The target was a Bacteroidota protein annotated as "transposase and inactivated derivatives", possibly a single domain of it, with the sequence: MAYNKKGYYKRAKALQELTARYYEPERHDRCYKWVWRKYVYPQFGICYHSYLRYLHTAVPGEAL

The starting binder was a nanobody of 117 residues: DVQLVESGGGVVQPGGSLRLSCVASGYTSSFFWQGWYRQAPGKEREKVAHIKLGGETYYADSAKGRFTISRDESKNTVYLQMNSLRPEDTAAYYCRADRFKPHPAYWGQGTLVTVSS

Predicted structure:
């Protein structure tokens, strides 16, 4: 059984891991918006503000 | 809330070694980017090394083969092992950490490394 909260954290974690792969804080051509446009929007269909909200989400280490 | 504290700096002779430590406190889970930077007097701050969440590392050309970045997640600590030190490595060394969120980078206050005869 999937909870809304559990599914939300799973998506947050997936987006954070994807972002960690491609985002480079020292390169403007590898910014969050670039990651969102190239990898996040095509795959997840979420707007940029929603993407940023997932990145802000504190995902606990304990099981959900 | 996040605080980064560097240690392990000091005075060492050419050819010597130092191990720098950067301990994170506060909310420390999920740093996706951590690194070491240095600034010599009168020069711009430059990156020395970084390590990503998955363990991938990068080294500046001046550090390759001599410096090793590593992470101990159980201690919330990032290390810079510096071997074969040279006088041009003399600088203040700063650690940096970035969270997954769109937060600004977190910086420590620095630890001084002096390499001289």
């Amino acid at each position: 059984m999937a909870y809304n909260k559990k599914g939300y954290y799973k998506r947050a974690k997936a987006l954070q891991e994807l972002t960690a792969r491609y985002y480079e804080p020292e390169r403007h051509d590898r910014c969050y918006k670039w990651v969102w446009r190239k990898y996040v929007y095509p795959q997840f269909g979420i707007c940029y503000h929603s993407y940023l909200r997932y990145l802000h989400t504190a995902v606990p280490g304990e099981a959900l | 809330d996040v605080q980064l504290v560097e240690s392990g700096g000091g005075v060492v002779q050419p050819g010597g070694s130092l191990r720098l430590s950067c301990v994170a406190s506060g909310y420390t889970s999920s740093f996706f980017w951590q690194g070491w930077y240095r600034q010599a007097p009168g020069k711009e701050r430059e990156k020395v090394a970084h390590i990503k969440l998955g363990g991938e590392t990068y080294y500046a050309d001046s550090a390759k083969g001599r410096f090793t970045i590593s992470r101990d997640e159980s201690k919330n600590t990032v290390y810079l092992q510096m071997n074969s030190l040279r006088p041009e490595d003399t600088a203040a060394y700063y650690c940096r950490a970035d969270r997954f969120k769109p937060h600004p980078a977190y910086w420590g206050q620095g630890t001084l490394v002096t390499v001289s005869s």

The site on the target comprised the helical residues Lys13, Gln16, Glu17, Thr19, Ala20, Arg21, Tyr32, Leu55 and His56, and two loop segments, Tyr23 to Glu26 and Glu62 to Leu64. Numbering is sequential along each chain and follows no antibody scheme. All structures and outcomes came from computational prediction and may differ from real binding. Each round changed the baseline, the best binder up to that point.

Round 1 changed Lys52 to His in CDR2, and Arg96 to Lys and Lys101 to Arg in CDR3. The starting binder had no reliable placement on the target, so their contacts were unknown. When these changes were introduced, predicted binding declined. The variant could not be placed reliably either, leaving no structural explanation.

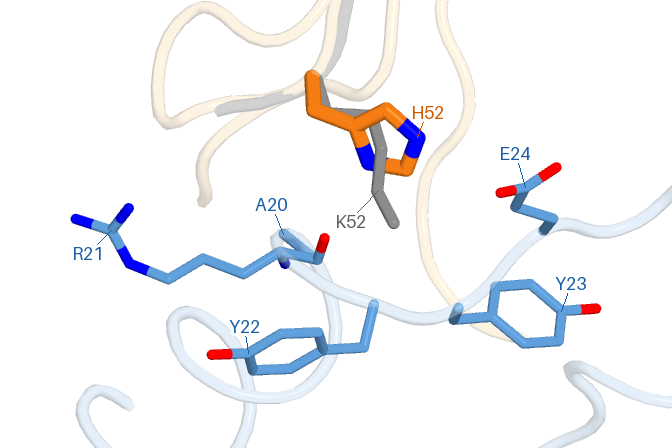
Lys52 to His near target Ala20 to Glu24, with the old binder overlaid on the new pose, the old side chain gray, the new one orange and target residues blue. In every panel, a dashed line is a polar contact in that particular model; only those that persist from model to model count as bonds in the text.

Round 2 changed His103 to Glu in CDR3, again with no known contacts. The variant was predicted to bind about as well as the baseline. Its placement remained uncertain, and the change was not kept.

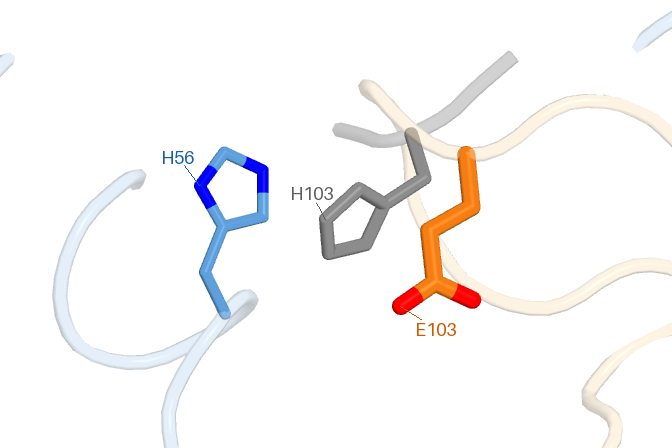
His103 to Glu, with target His56.

Round 3 changed Leu53 to Tyr in CDR2, and Lys101 to Leu and Pro102 to Arg in CDR3, all still without defined partners. Against the baseline, the computed result was better, and all three were carried forward. A credible complex emerged, with Tyr53 against target Ala20 and Leu64, Leu101 against target Tyr32, Leu55 and His56, and Arg102 just grazing target His56 and Ala58. Covering two largely nonpolar patches plausibly anchored the binder, although no single change could be credited.

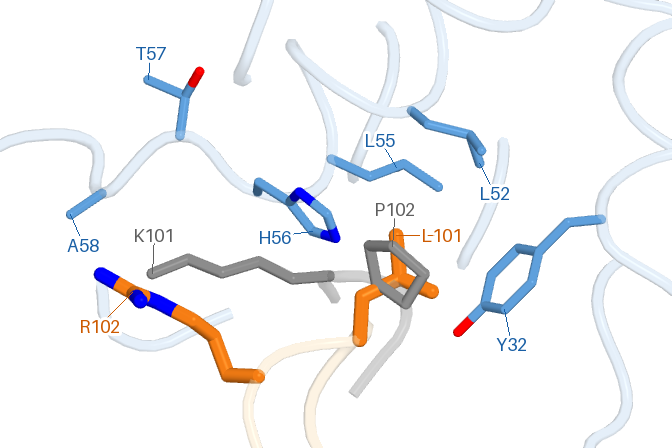
Lys101 to Leu and Pro102 to Arg, with target Tyr32, Leu55, His56 and Ala58.

Round 4 changed Phe32 to Val in CDR1, and Lys52 to Asp and Tyr58 to Gln in CDR2. Phe32 had rested on target Ala20, Tyr23 and Pro25, while Tyr58 had no stable partner. Lys52 had formed a hydrogen bond to the backbone of target Arg21 and a salt bridge with target Glu24. With these changes, predicted binding fell sharply and the placement became uncertain. Losing an aromatic ring and putting an acid near target Glu24 could each have contributed.

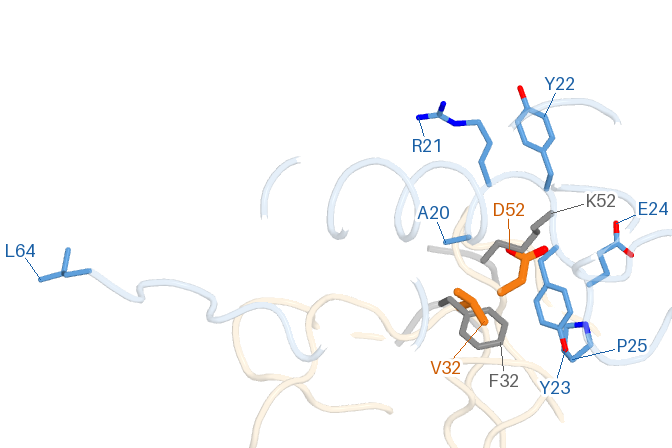
Phe32 to Val and Lys52 to Asp, with target Ala20 to Pro25 and Leu64.

Round 5 changed only Lys52 to Ile, at the residue bonded to target Arg21 and Glu24. The variant was predicted to be a much weaker binder, with no dependable pose. An isoleucine side chain can form neither polar bond, and this baseline apparently had nothing to compensate.

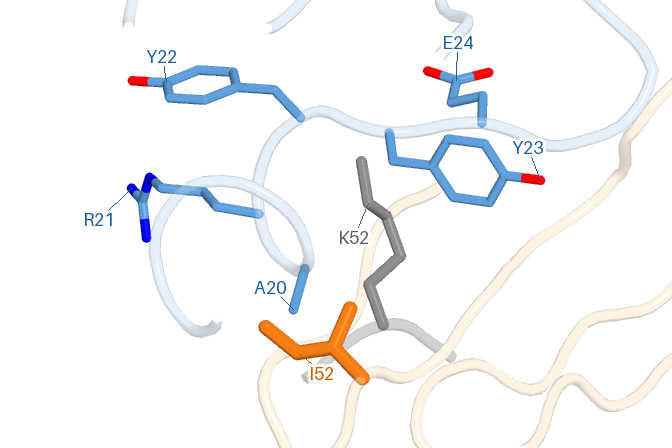
Lys52 to Ile, with target Ala20 to Glu24.

Round 6 changed Ala105 to Gly, at a CDR3 position with no lasting target contact. The prediction was better than for the baseline, and the change was kept. Gly105 had no lasting contact either, so contacts did not explain the gain; an effect on loop conformation was one possibility.

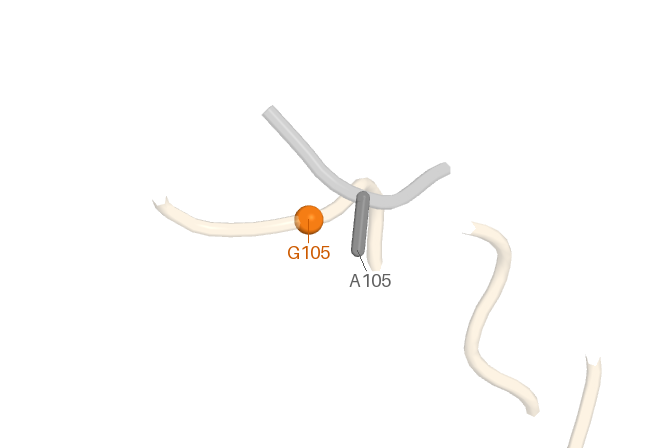
Ala105 to Gly, with no target residue near enough to be drawn.

Round 7 changed Phe32 to Trp, Tyr53 to Asn and Phe100 to Leu, one in each CDR. Phe32 had covered target Ala20, Tyr23 and Pro25, Tyr53 target Ala20 and Leu64, and Phe100 target Gln16, Thr19, Ala20, Tyr32 and Leu55. Once these changes were made, expected binding dropped steeply and no reliable pose remained. All three rings had converged on target Ala20, so resizing them together probably spoiled a shared fit.

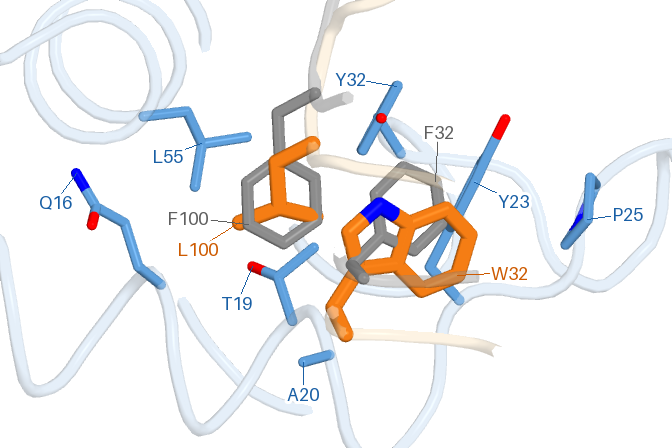
Phe100 to Leu and Phe32 to Trp, with target Gln16, Thr19, Ala20, Tyr23, Tyr32 and Leu55.

Round 8 changed Lys52 to Ile, Gly54 to Ile and Tyr58 to Glu in CDR2. Only Lys52 had held a steady contact, its hydrogen bond to the backbone of target Arg21. The variant was predicted to be a much stronger binder and became the baseline. Ile52 lay against target Ala20 and Arg21, Ile54 lay against target Glu17, and Glu58 had no steady partner. Binder Phe32 gained target Thr19, Tyr32 and Leu64 but left Pro25, while binder Trp33 and Tyr37 lost target Glu26.

The two isoleucines may have formed a joint surface over the target helix, where even charged side chains offer nonpolar stems. Since Ile52 alone had fared badly in round 5, its value evidently depended on context, which now also included Gly105.

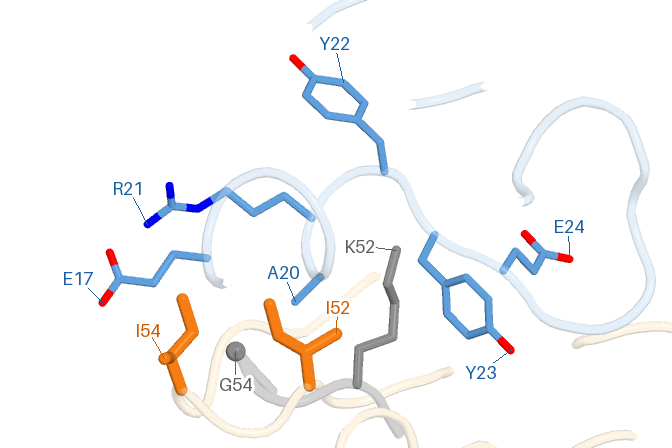
Lys52 to Ile and Gly54 to Ile, with target Glu17, Ala20, Arg21 and Glu24.

Round 9 changed Phe31 to Ser, Tyr53 to Leu and Arg99 to Ser. Phe31 and Arg99 had only brushed target Leu64 and Tyr32, respectively. Tyr53 had packed against target Gln16, Glu17, Ala20 and Leu64 and hydrogen-bonded to the Glu17 backbone. The computed outcome was far worse than the baseline. Leu53 merely skimmed target Glu62 and Ala63, Ser31 had no steady contact, and Ser99 still brushed target Tyr32. Binder Ser30 also lost its backbone bond to target Ala63. Removal of the tyrosine ring and hydroxyl was the likeliest cause, though it was not tested alone.

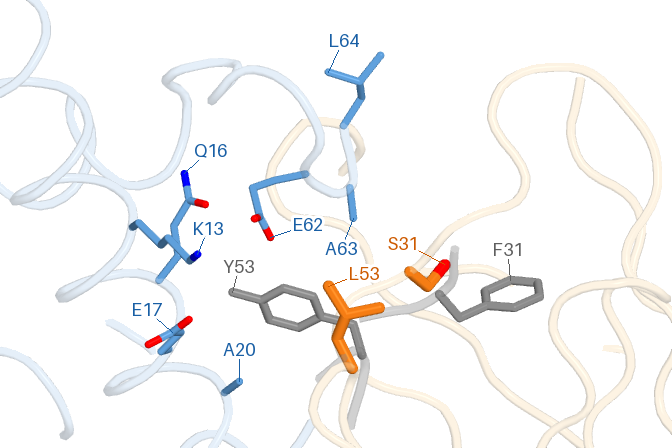
Tyr53 to Leu and Phe31 to Ser, with target Gln16, Glu17, Ala20 and Glu62 to Leu64.

Round 10 changed Leu101 to Tyr. The leucine had nestled against target Tyr32, Leu55 and His56, with its backbone hydrogen-bonded to that Tyr32. When the change was introduced, predicted binding declined. Tyr101 kept its packing with target Tyr32 and His56, but exchanged target Leu55 for Leu52 and lacked the backbone bond. The larger, flat side chain probably seated the loop less well.

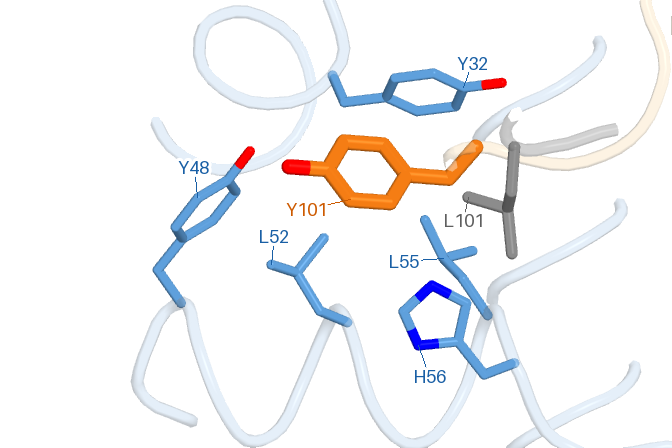
Leu101 to Tyr, with target Tyr32, Tyr48, Leu52, Leu55 and His56.

Round 11 changed Ser29 to Ala, Ile54 to Val and Leu101 to Phe. Ser29 had lightly touched target Ala63 and Leu64, Ile54 had met target Glu17, and Leu101 had filled the target's Tyr32, Leu55 and His56 patch. The variant was predicted to bind much more weakly. Ala29 packed against target Leu64, which binder Phe32 lost, and Val54 still met target Glu17. Phe101 retained only target His56, again suggesting that a ring fitted poorly there, although the other changes may have contributed.

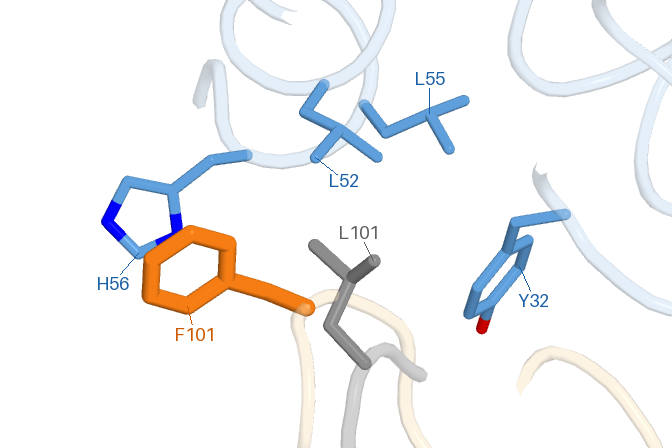
Leu101 to Phe, with target Tyr32, Leu52, Leu55 and His56.

Round 12 changed Phe32 to Tyr, Trp33 to Val and Arg96 to Tyr. Phe32 had contacted target Thr19, Ala20, Tyr23, Tyr32 and Leu64. Trp33 had lain along target Tyr23 to Pro25, bonding to the Tyr23 backbone, and Arg96 had touched target Pro25 and formed a salt bridge with target Glu26. The prediction was far worse than for the baseline, and no trustworthy pose was found. Removing both the indole and the positive charge probably released this target loop.

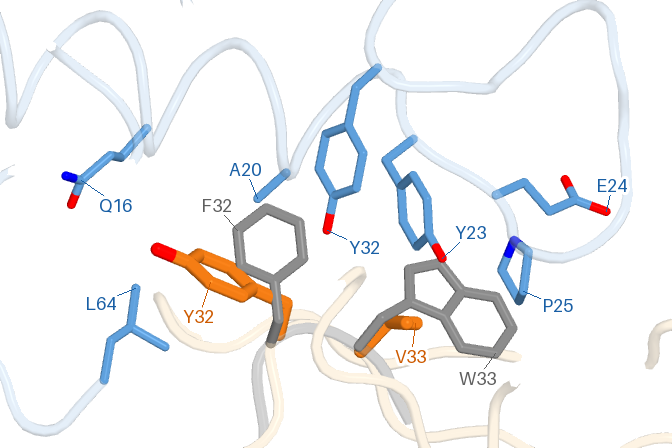
Phe32 to Tyr and Trp33 to Val, overlaid on the baseline pose, with target Ala20, Tyr23 to Pro25, Tyr32 and Leu64.

Round 13 changed Phe32 to Leu, Ile54 to Leu and Leu101 to Asn. These residues had covered, respectively, the target surface around Ala20 and Tyr23, target Glu17, and the patch around target Leu55. With the changes in place, modelled binding fell greatly and the binder could not be positioned with confidence. A smaller residue at 32 and a polar one at 101 may have weakened two nonpolar anchors at once.

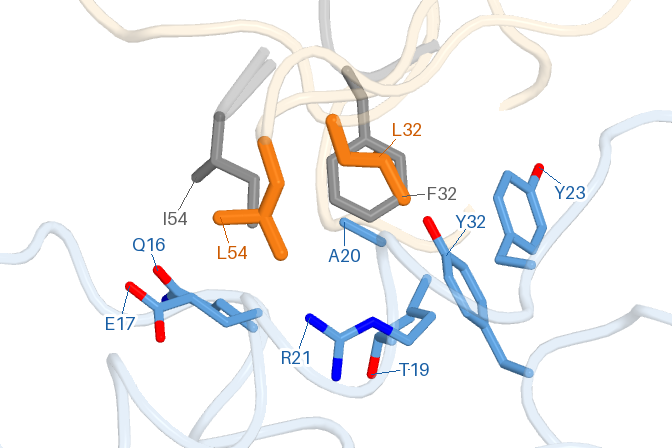
Phe32 to Leu and Ile54 to Leu, with target Glu17, Thr19, Ala20, Tyr23 and Tyr32.

Round 14 changed Asp98 to Gln, Phe100 to Thr and Leu101 to Met. Asp98 had hydrogen-bonded to target Tyr23 and touched target Pro25, Phe100 had covered target Gln16, Leu55 and Leu64, and Leu101 had occupied its usual patch. The variant was expected to be a far weaker binder. Gln98 and Thr100 made only glancing contacts, and binder Ser30 lost target Ala63. Met101 kept the backbone bond to target Tyr32 and packed against target Gln16, Thr19 and Leu55, so the losses at 98 and 100 seemed the likelier explanation.

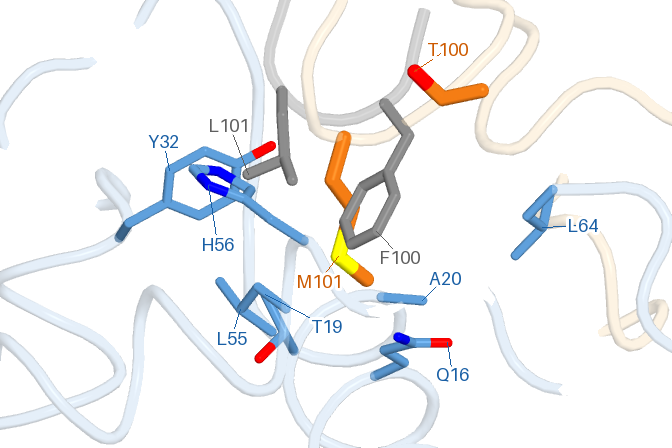
Leu101 to Met and Phe100 to Thr, with target Gln16, Thr19, Tyr32, Leu55, His56 and Leu64.

Round 15 changed Ile54 to Gly, Glu56 to Val and Asp98 to Lys. Ile54 had rested on target Glu17, Glu56 had formed a salt bridge with target Arg21, and Asp98 had bonded to target Tyr23. Compared with the baseline, the computed result was far worse, with no reliable placement. The changes removed a packing group, an ion-pair partner and a hydrogen-bond acceptor, and any of these might have mattered.

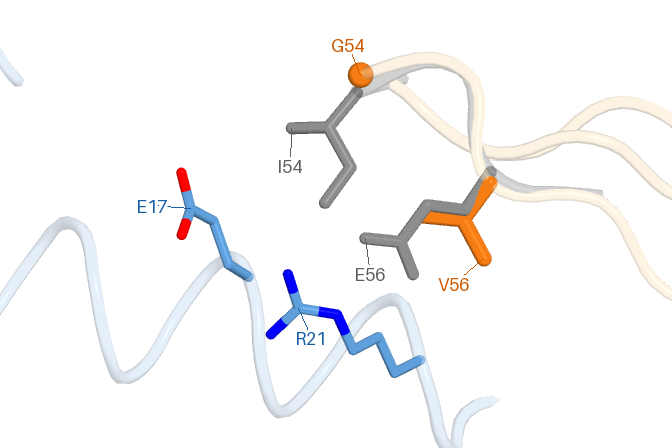
Glu56 to Val and Ile54 to Gly, overlaid on the baseline pose, with target Glu17 and Arg21.

Round 16 changed Leu101 to Ile, at the residue lying against target Tyr32, Leu55 and His56. When this isomer was introduced, predicted binding declined. Ile101 kept all three packing partners and added target Leu52, but the backbone bond to target Tyr32 disappeared, and binder Phe100 lost target Leu55. Branching next to the backbone may have disturbed the loop. Fresh contacts from binder Ser29 and Arg102 did not make up the difference.

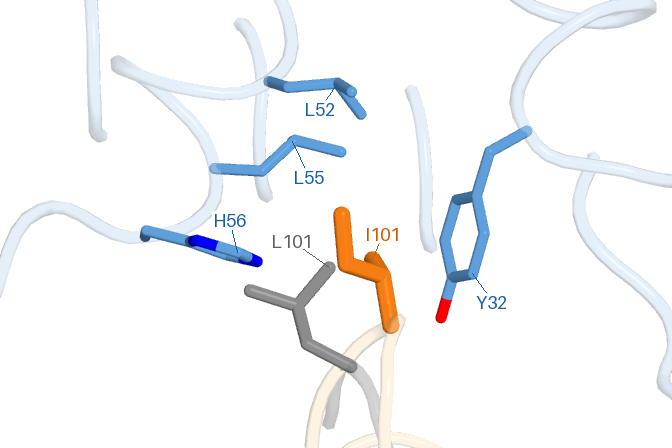
Leu101 to Ile, with target Tyr32, Leu52, Leu55 and His56.

Round 17 changed Ile52 to Lys, Tyr53 to Leu and Arg99 to Ser. Ile52 and Tyr53 had covered the target helix between Gln16 and Arg21, while Arg99 had grazed target Tyr32. The variant was predicted to bind far more weakly. The pose shifted, with Lys52 regaining its bonds to target Arg21 and Glu24, and binder Trp33 and Tyr37 returning to target Glu26. Leu53 scarcely reached target Ala20, Ser99 had no steady contact, and binder Phe32 lost target Thr19 and Tyr32. The restored polar bonds apparently could not offset the lost packing.

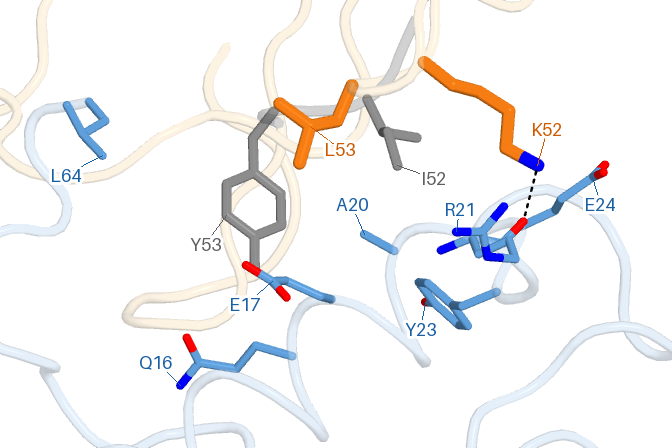
Tyr53 to Leu and Ile52 to Lys, with target Gln16, Glu17, Ala20, Arg21 and Glu24.

Round 18 changed Phe32 to Leu, Tyr53 to Leu and Leu101 to Asp. The two rings had shared target Ala20 and Leu64, and Leu101 had sat against target Tyr32, Leu55 and His56. The computed outcome was far worse than the baseline. Leu32 kept only target Tyr23 and Tyr32, while Leu53 and Asp101 just brushed target Ala20 and His56, respectively. Binder Glu58 also came close to the like-charged target Glu24. The broad loss of nonpolar packing probably accounted for much of the decline.

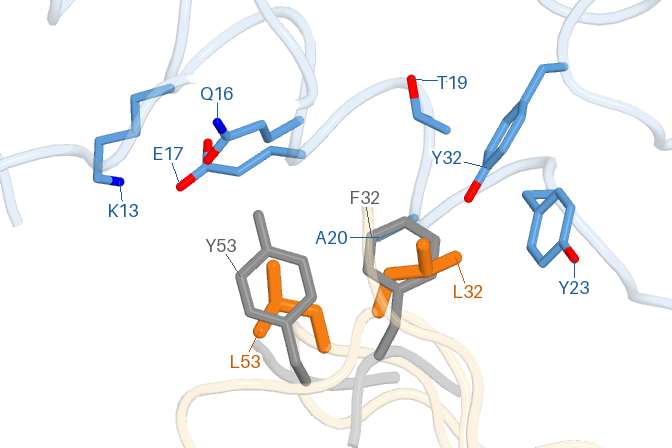
Phe32 to Leu and Tyr53 to Leu, with target Gln16, Glu17, Thr19, Ala20, Tyr23 and Tyr32.

The best design was therefore that of round 8, carrying Ile52, Tyr53, Ile54, Glu58, Leu101, Arg102 and Gly105. It had a confidently modelled interface and was predicted to bind far better than the starting nanobody. Its sequence was: DVQLVESGGGVVQPGGSLRLSCVASGYTSSFFWQGWYRQAPGKEREKVAHIIYIGETEYADSAKGRFTISRDESKNTVYLQMNSLRPEDTAAYYCRADRFLRHPGYWGQGTLVTVSS

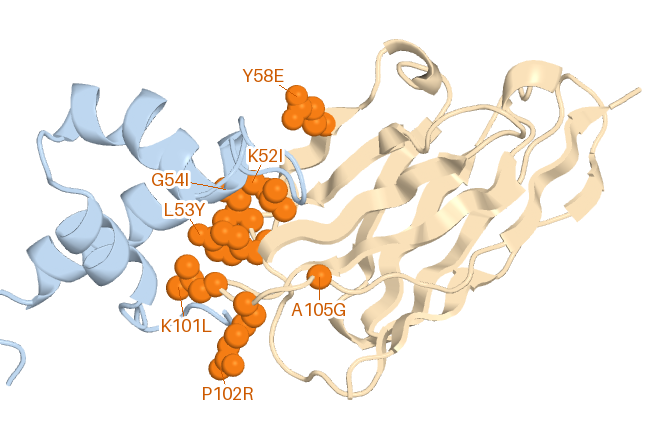
The final complex, with the target pale blue, the binder pale orange and side chains that differ from the start as orange spheres.

Overall, the predictions favored an aromatic core of binder Phe32, Tyr53 and Phe100 over the target surface around Gln16, Ala20 and Leu64, with Trp33 along target Tyr23 to Pro25. On the target helix, they favored Ile52 and Ile54 in the company of Glu58 and Gly105. Around this core, binder Glu56 paired with target Arg21, framework Lys47 with target Glu24, and Arg96 with target Glu26, while binder Asp98 bonded to target Tyr23 and the Ser30 backbone to target Ala63. Most of these preferences rested on modelled contacts and grouped changes. The most direct evidence concerned binder position 101, where leucine, packed against target Tyr32, Leu55 and His56 with its backbone bond intact, was preferred to both tyrosine and isoleucine.

The predictions argued against shrinking the aromatic core, giving up the polar contacts around it, or removing Lys52 without accompanying changes. At position 101, they disfavored rings and branching next to the backbone, and gave no support to small polar or acidic side chains.